Engineer: A lysine on one of the target's helices marks the site in question. The target is Enhancer of rudimentary (erh) from Anaeramoeba flamelloides, and the binder is a nanobody, numbered sequentially rather than by an antibody scheme.

The target: MSKREKHTILLLQISENRSSRTYYDYPTVTAAMNGICSIFEQKLREHTKNRNVEYDTEDINYFLDNITDISCLVLDFETNQYSPRSRNWIKERLKKHLIKISRRNENY

The starting binder: QLQLVESGGGLVQAGGSMRLSCAASGSIIFKIYGWHRQAPGKQRELVAAIYGGVTDYDDSVKGRFTISRDNTKNTVYLQMNSLKVEDTAVYYCARLAVSRAKPDYWGQGTQVTVSS

Predicted structure:
């Protein structure tokens, strides 16, 4: 069975300045988790010349804890309404996503 | 340098149980650990993974195997119940990287043999 899509809007305030507020929309929760990883990797690249930035799971966790505000809105298929999800929910969901990423690296 | 030492393998009859242990030389907190297995002539496959209390399992072992950890002993466990002959393999503990710039770390493996 294919999984149903859950449109996800990531709400982000990266710094204390309210003008840093932005949003990203993704077709699924999984795409949003990839998006968060991409945002993190881009921030790391701003501080290094290496295209393959070096990091571990602790670095992502620290990044998430130091964002001024992060949350998302996830389409609830049953009500056709967006349900708010907290930083902690995002952190827990990202853990499962990171396991999936690590599995993809093992086939070499 | 991180060292991973597996123990607990051996011979067991089908339907039996076995617990594998993986002692890490450093903290396991905030790291992804997994148990992999490799049967003769097969590719190494992920069996179970754990990260900060979140677990994931291969479909072939769901309901039979349980991955867990003890952070105070820096030890990861694999409880294997209702063992089948097809579970026969060398089992490896691994710390799994999320960045391609960092390597995975592997133990030397422990043999599990399930006889009918």
């Amino acid at each position: 069975m294919s999984k149903r899509e859950k449109h996800t809007i990531l709400l982000l305030q990266i710094s204390e300045n309210r003008s840093s507020r932005t949003y990203y929309d993704y077709p699924t929760v999984t795409a949003a988790m990839n998006g968060i990883c991409s945002i993190f990797e881009q921030k790391l690249r701003e501080h290094t010349k290496n295209r393959n930035v070096e990091y571990d799971t602790e670095d992502i966790n620290y990044f998430l804890d130091n964002i001024t505000d992060i949350s998302c809105l996830v389409l609830d298929f049953e009500t056709n309404q967006y349900s708010p999800r907290s930083r902690n929910w995002i952190k827990e969901r990202l853990k499962k996503h990171l396991i999936k990423i690590s599995r993809r690296n093992e086939n070499y | 340098q991180l060292q991973l030492v597996e123990s607990g393998g051996g011979l067991v009859q089908a339907g039996g149980s076995m617990r594998l242990s993986c002692a890490a030389s450093g903290s396991i907190i905030f790291k992804i650990y997994g148990w992999h297995r490799q049967a003769p002539g097969k590719q190494r496959e992920l069996v179970a993974a754990i990260y900060g209390g979140v677990t994931d399992y291969d479909d072939s072992v769901k309901g039979r195997f349980t991955i867990s950890r003890d952070n105070t002993k820096n030890t990861v466990y694999l409880q294997m119940n209702s063992l089948k002959v097809e579970d026969t393999a060398v089992y490896y503990c691994a710390r799994l990287a999320v960045s391609r710039a960092k390597p995975d770390y592997w133990g030397q493996g422990t043999q599990v043999t399930v006889s009918s």

Analyst: Every structure and outcome here is a computed view of the interface, with nothing measured in a laboratory.

Engineer: Up, down or flat: predicted binding after Thr55Ile+Leu96Val?

Analyst: Down. Binder position 55 in CDR2 loses a hydroxyl, and position 96 in CDR3 gets a shorter side chain. Neither the start nor this variant can be placed reliably on the target, so contacts cannot explain the drop. The start remains the parent sequence, the best design so far, on which each trial builds.

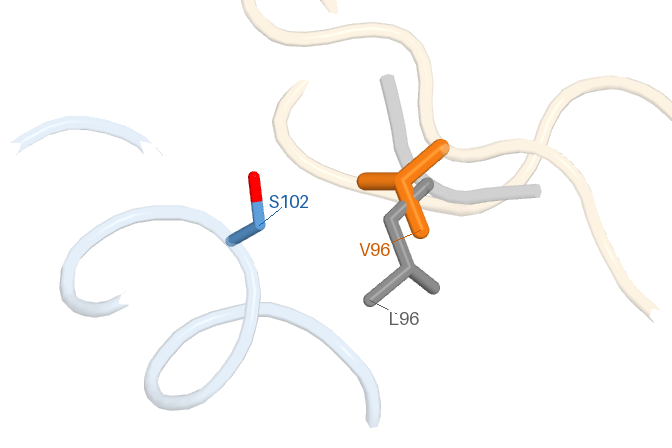
Leu96Val and target Ser102, with the old side chain gray, the new one orange and the target's residues blue. Here and below, any dashes link polar atoms that lie close in one sampled model; the text counts only contacts that most of the models share.

Engineer: Can Tyr51Asn+Asp56Glu+Ala101Ser be regarded as beneficial for engaging the target?

Analyst: Yes, it is predicted to be highly beneficial, and a well-defined pose appears. In CDR2, binder Asn51 hydrogen-bonds to the backbone of target Lys95 and rests against Lys95 and Ile99. Binder Glu56 lies against target Lys96 and Ile99, forming a salt bridge with that lysine. In CDR3, Ser101 hydrogen-bonds to the backbone of target Val53. No single mutation can take the credit, and all three enter the parent sequence.

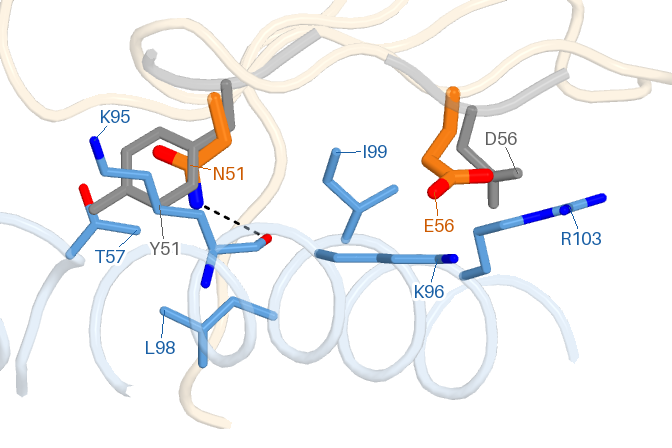
Tyr51Asn+Asp56Glu with target Thr57, Lys95, Lys96, Leu98 and Ile99.

Engineer: How does binding shift, if at all, with Gly52Asp?

Analyst: It shifts upward in the prediction. Glycine at this CDR2 position makes no lasting contact, whereas aspartate sits against target Lys95 and forms a salt bridge. That charge pairing probably outweighs the lost contact between binder Lys102 and target Glu54. Asp52 is carried forward.

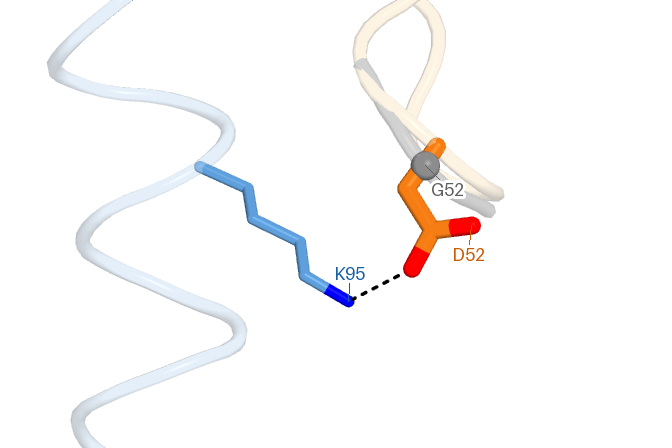
Gly52Asp with target Lys95.

Engineer: Does the nanobody bind better with Lys31His+Asn51Phe+Pro103Glu?

Analyst: No, it is predicted to bind worse. In CDR1, Lys31 has a salt bridge to target Asp56, which histidine only grazes. Binder Phe51 reaches target Thr57 but gives up the backbone hydrogen bond, and CDR3 position 103 has no regular partner either way. Binder Glu56 also loses its salt bridge. Gains elsewhere, including a bridge from binder Arg95 to target Asp56, apparently fall short, and the parent sequence stays.

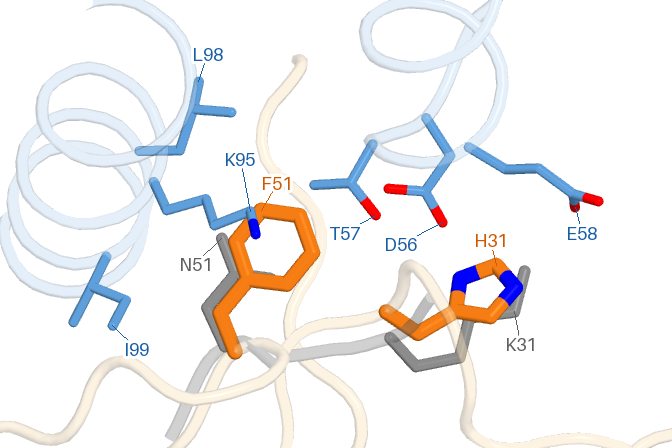
Lys31His+Asn51Phe with target Asp56, Thr57, Glu58, Lys95 and Ile99.

Engineer: Is predicted binding up, down or flat after Ile32His+Ser101Arg+Lys102Glu?

Analyst: Far down, and the pose becomes unreliable. In the parent sequence, Ile32 of CDR1 nestles against target Thr57, Leu98 and Ile99, while binder Ser101 and Lys102 meet the target loop from Val53 to Tyr55. A polar ring on a greasy patch, a bulky arginine or a reversed charge could each be responsible. None is kept.

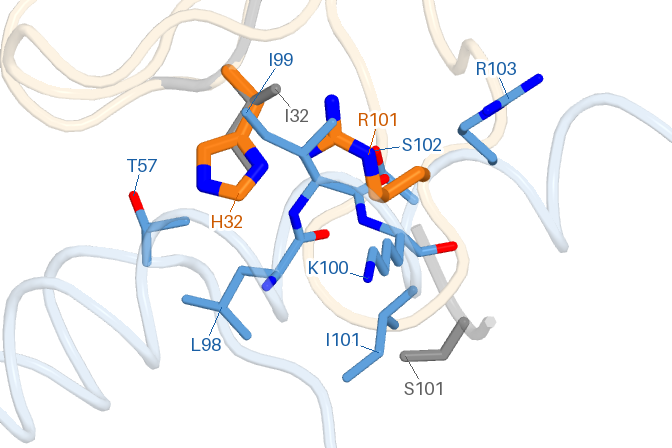
Ile32His+Ser101Arg, laid onto the earlier design's pose, with target Thr57, Leu98, Ile99 and Arg103.

Engineer: Is Lys31Thr+Ile32Val+Arg100Pro beneficial for engagement?

Analyst: No, it is predicted to be detrimental. Binder Thr31 cannot keep the salt bridge to target Asp56, and the smaller binder Val32 retains only target Ile99. In CDR3, proline removes a faint touch on target Asn105 and Tyr108. The CDR1 losses seem the likelier cause, despite new contacts such as a backbone hydrogen bond from binder Phe30 to target Thr57. The parent sequence stands.

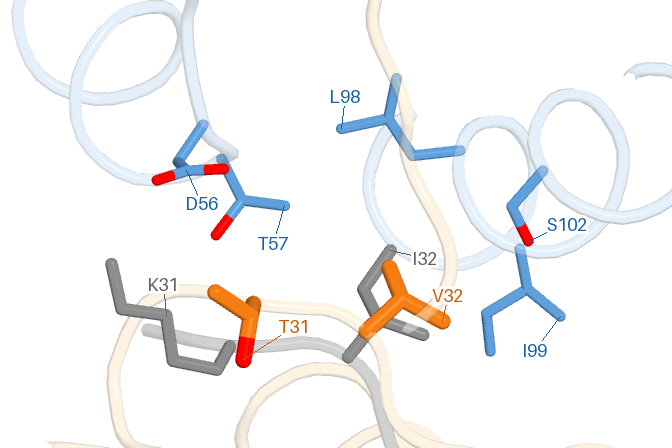
Lys31Thr+Ile32Val with target Asp56, Thr57, Leu98 and Ile99.

Engineer: Can you tell me how binding shifts with just Lys31His+Asn51Phe?

Analyst: Modelled binding shifts downward, so this pair hurts even without Pro103Glu. Binder Phe51 covers target Thr57, Lys95, Leu98 and Ile99, but the hydrogen bond to the target's Lys95 backbone and the salt bridge to its Asp56 both go. The blame cannot be divided between the mutations, and neither is kept.

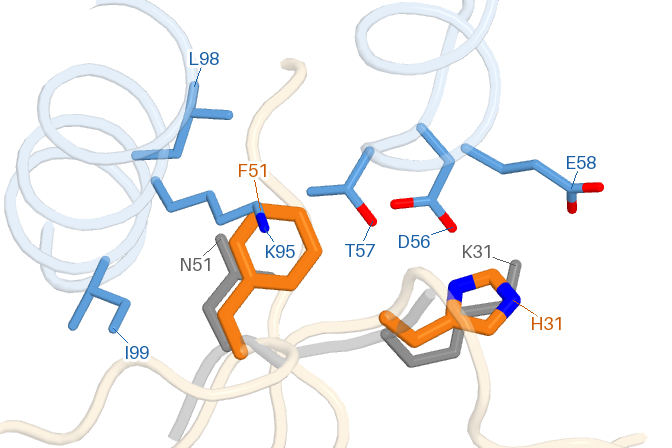
Lys31His+Asn51Phe with target Asp56, Thr57, Lys95, Leu98 and Ile99.

Engineer: Does it bind the target better with Ile29Gly+Asn51Leu?

Analyst: Yes, predicted binding is better. Binder Leu51 gives up the hydrogen bond but spreads across target Thr57, Lys95, Leu98 and Ile99, a largely nonpolar surface that plausibly suits it. Position 29 in CDR1 makes no sustained contact before or after, though glycine may let the loop settle differently. Binder Phe30 now leans on target Thr57 and Lys95, and binder Lys31 adds a salt bridge to target Glu58, while binder Glu56 slips off target Lys96. Both mutations join the parent sequence.

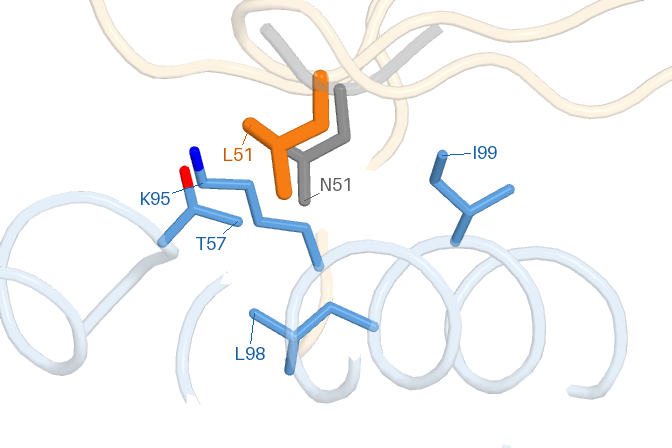
Asn51Leu with target Thr57, Lys95, Leu98 and Ile99.

Engineer: Up, down or flat after Phe30Leu+Ser101Tyr?

Analyst: Predicted binding is about flat. Binder Leu30 loses target Lys95 but keeps the backbone hydrogen bond to target Thr57 and the packing against Thr57, Glu58 and Asn61. Binder position 101 trades target Glu54 for Asn52. Most contacts seem to be preserved or replaced, and the parent sequence is unchanged.

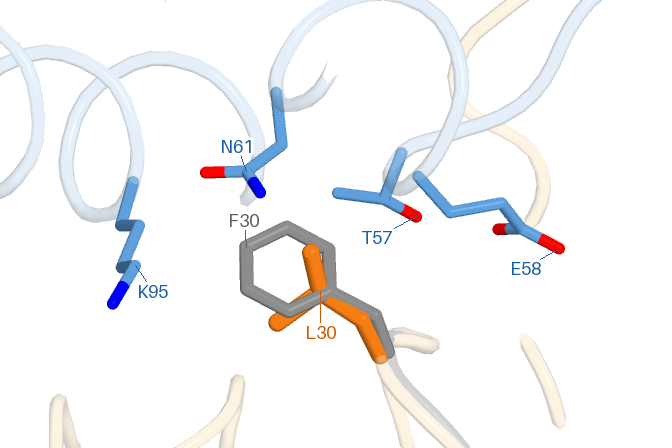
Phe30Leu with target Thr57, Glu58, Asn61 and Lys95.

Engineer: Can Glu56Leu+Lys102Leu be considered beneficial?

Analyst: No, the computed effect is detrimental. Binder position 56 extends its reach from target Ile99 to Lys96 and Lys100. However, binder Leu102 lies against acidic target Glu54 and Asp56, whereas lysine pairs with target Glu54 and rests on Tyr55. Binder Ser99 also lets go of target Tyr55, and binder Val98 of target Thr57. A loosened CDR3 is the likely cost, so both mutations are left behind.

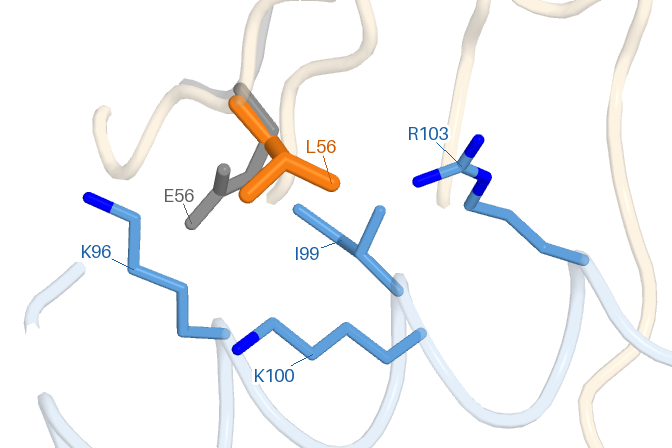
Glu56Leu with target Lys96, Ile99, Lys100 and Arg103.

Engineer: Which way, if any, does binding shift with Phe30Asn?

Analyst: It is expected to shift downward. The backbone hydrogen bond to target Thr57 survives, but asparagine packs only against target Glu58, losing Thr57, Asn61 and Lys95. Together with the leucine variant, this suggests that binder position 30 needs nonpolar bulk, not necessarily a ring. Phe30 stays.

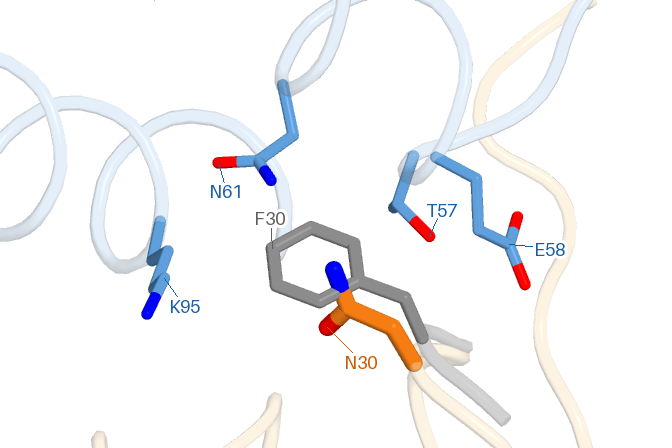
Phe30Asn with target Thr57, Glu58, Asn61 and Lys95.

Engineer: Is binding better with Val98His?

Analyst: No, it is predicted to be far worse. This CDR3 valine fits against target Asp56, Thr57 and Leu98. Histidine touches those and Tyr55 too, but binder Ser99 loses its hydrogen bond and packing with target Tyr55, and binder Leu51 loses target Thr57. The larger, more polar ring appears to disturb its neighbours, so valine is retained.

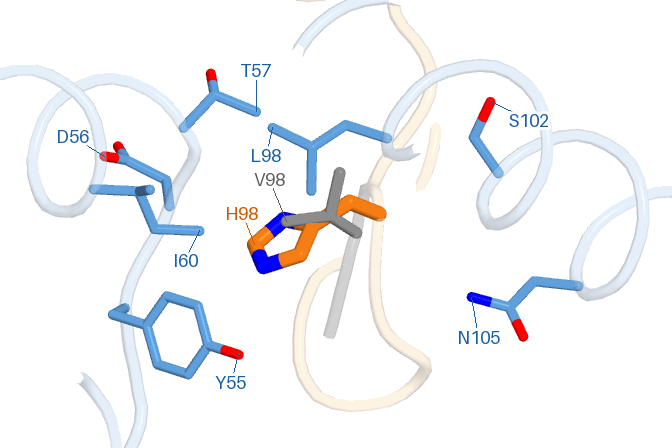
Val98His with target Tyr55, Asp56, Thr57 and Leu98.

Engineer: Up, down or flat: predicted binding after Ser101Arg alone?

Analyst: Down. Binder Ser101 rests on target Glu54, whereas arginine ends up near target Arg104, where repulsion is likely. Binder Val98 also loses target Asp56 and Thr57, and binder Lys102 loses target Tyr55. New contacts with target Ser102 and Tyr108 do not seem to compensate, and serine stays.

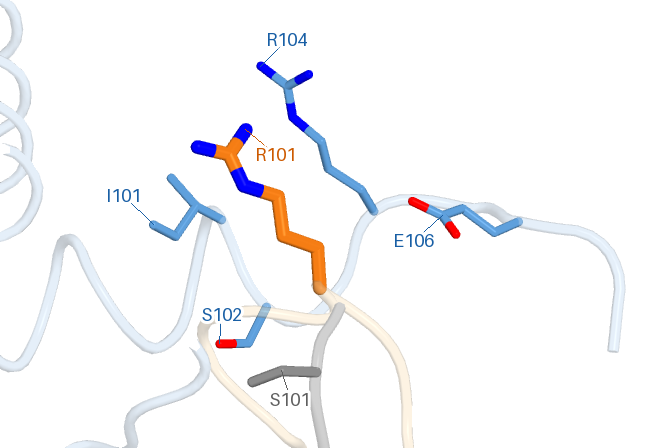
Ser101Arg, with the old binder laid onto the new pose, and target Ile101, Ser102, Arg104 and Glu106.

Engineer: Does Asp52Ser count as beneficial for engagement?

Analyst: No, it is modelled as detrimental. Serine only brushes target Lys95, losing aspartate's packing and salt bridge. Since glycine and serine both trail aspartate, the negative charge probably matters here. The parent sequence keeps it.

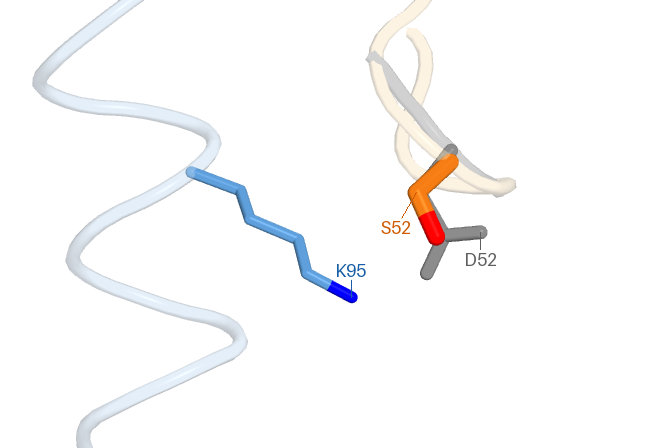
Asp52Ser with target Lys95.

Engineer: How does binding shift, if at all, with Leu51Gln?

Analyst: It shifts sharply downward in the prediction. Glutamine still meets target Thr57, Lys95 and Ile99 but loses Leu98, and binder Phe30 stops packing against target Thr57 and Lys95. Glutamine seems to offer neither leucine's nonpolar fit nor asparagine's hydrogen bond to the backbone. Leucine remains.

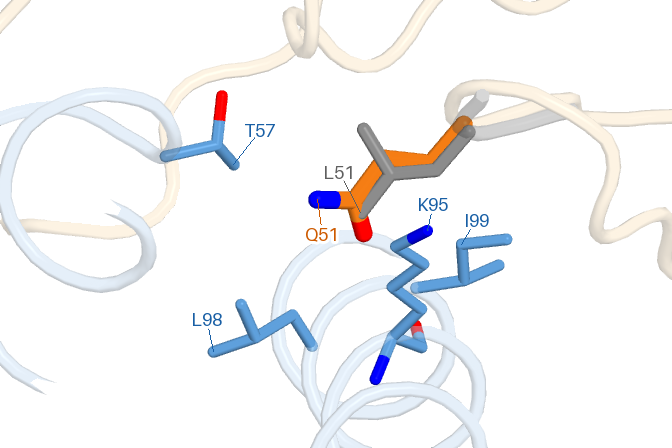
Leu51Gln with target Thr57, Lys95, Leu98 and Ile99.

Engineer: Does the nanobody bind better with Lys31Asn+Val54Trp+Ala97Leu?

Analyst: No, predicted binding is far worse. In CDR2, Trp54 keeps valine's contacts with target Lys95 and Lys96 and adds hydrogen bonding to Glu92. In CDR3, Leu97 presses on target Glu54 and Asp56, where alanine hardly reaches the target. But the pose moves: binder position 31 loses its salt bridges, binder Leu51 leaves target Leu98, and binder Asp52 no longer rests on target Lys95. The new contacts seem a poor exchange, though no mutation can be singled out, and none is kept.

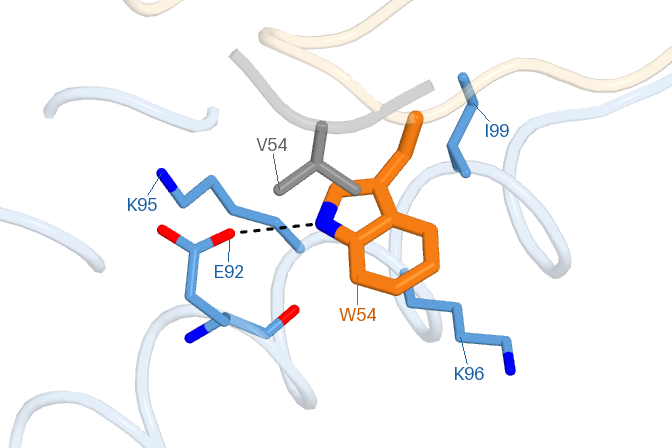
Val54Trp with target Glu92, Lys95, Lys96 and Ile99.

Engineer: Which design ranks best overall?

Analyst: The one carrying Ile29Gly+Tyr51Leu+Gly52Asp+Asp56Glu+Ala101Ser. It has a confidently modelled interface and is predicted to bind far better than the start.

Its sequence: QLQLVESGGGLVQAGGSMRLSCAASGSIGFKIYGWHRQAPGKQRELVAAILDGVTEYDDSVKGRFTISRDNTKNTVYLQMNSLKVEDTAVYYCARLAVSRSKPDYWGQGTQVTVSS

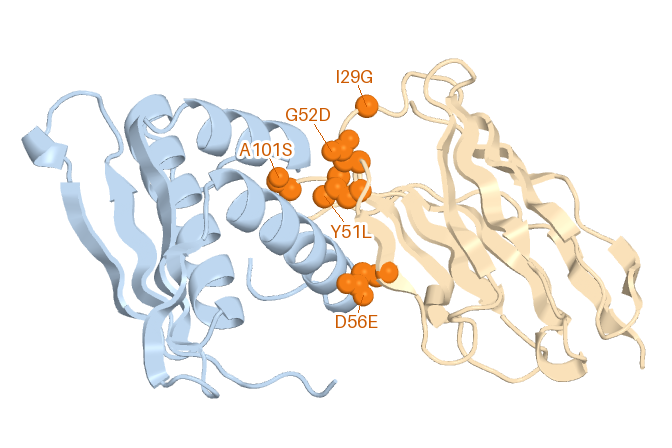
The whole final complex, with the target pale blue, the binder pale orange and the side chains that differ from the start as orange spheres.

Engineer: What does this target want from a binder?

Analyst: The predictions favor a nonpolar centre flanked by matched charges. Binder Ile32, Leu51 and Val98 together cover target Thr57, Leu98 and Ile99 with aliphatic side chains, and phenylalanine or leucine at binder position 30 packs alongside. Around them, binder Asp52 pairs with target Lys95, binder Lys31 with target Asp56 and Glu58, and binder Lys102 with target Glu54, while binder Ser99 holds the backbone of target Tyr55. The evidence is firmest at binder positions 30, 51, 52, 98 and 101, where single mutations isolate the effect.

The predictions argue against glutamine at binder position 51, histidine at 98, asparagine at 30, arginine at 101 and removal of the flanking charges. They also disfavor larger side chains that gain contacts of their own while pulling neighbouring binder residues off the target.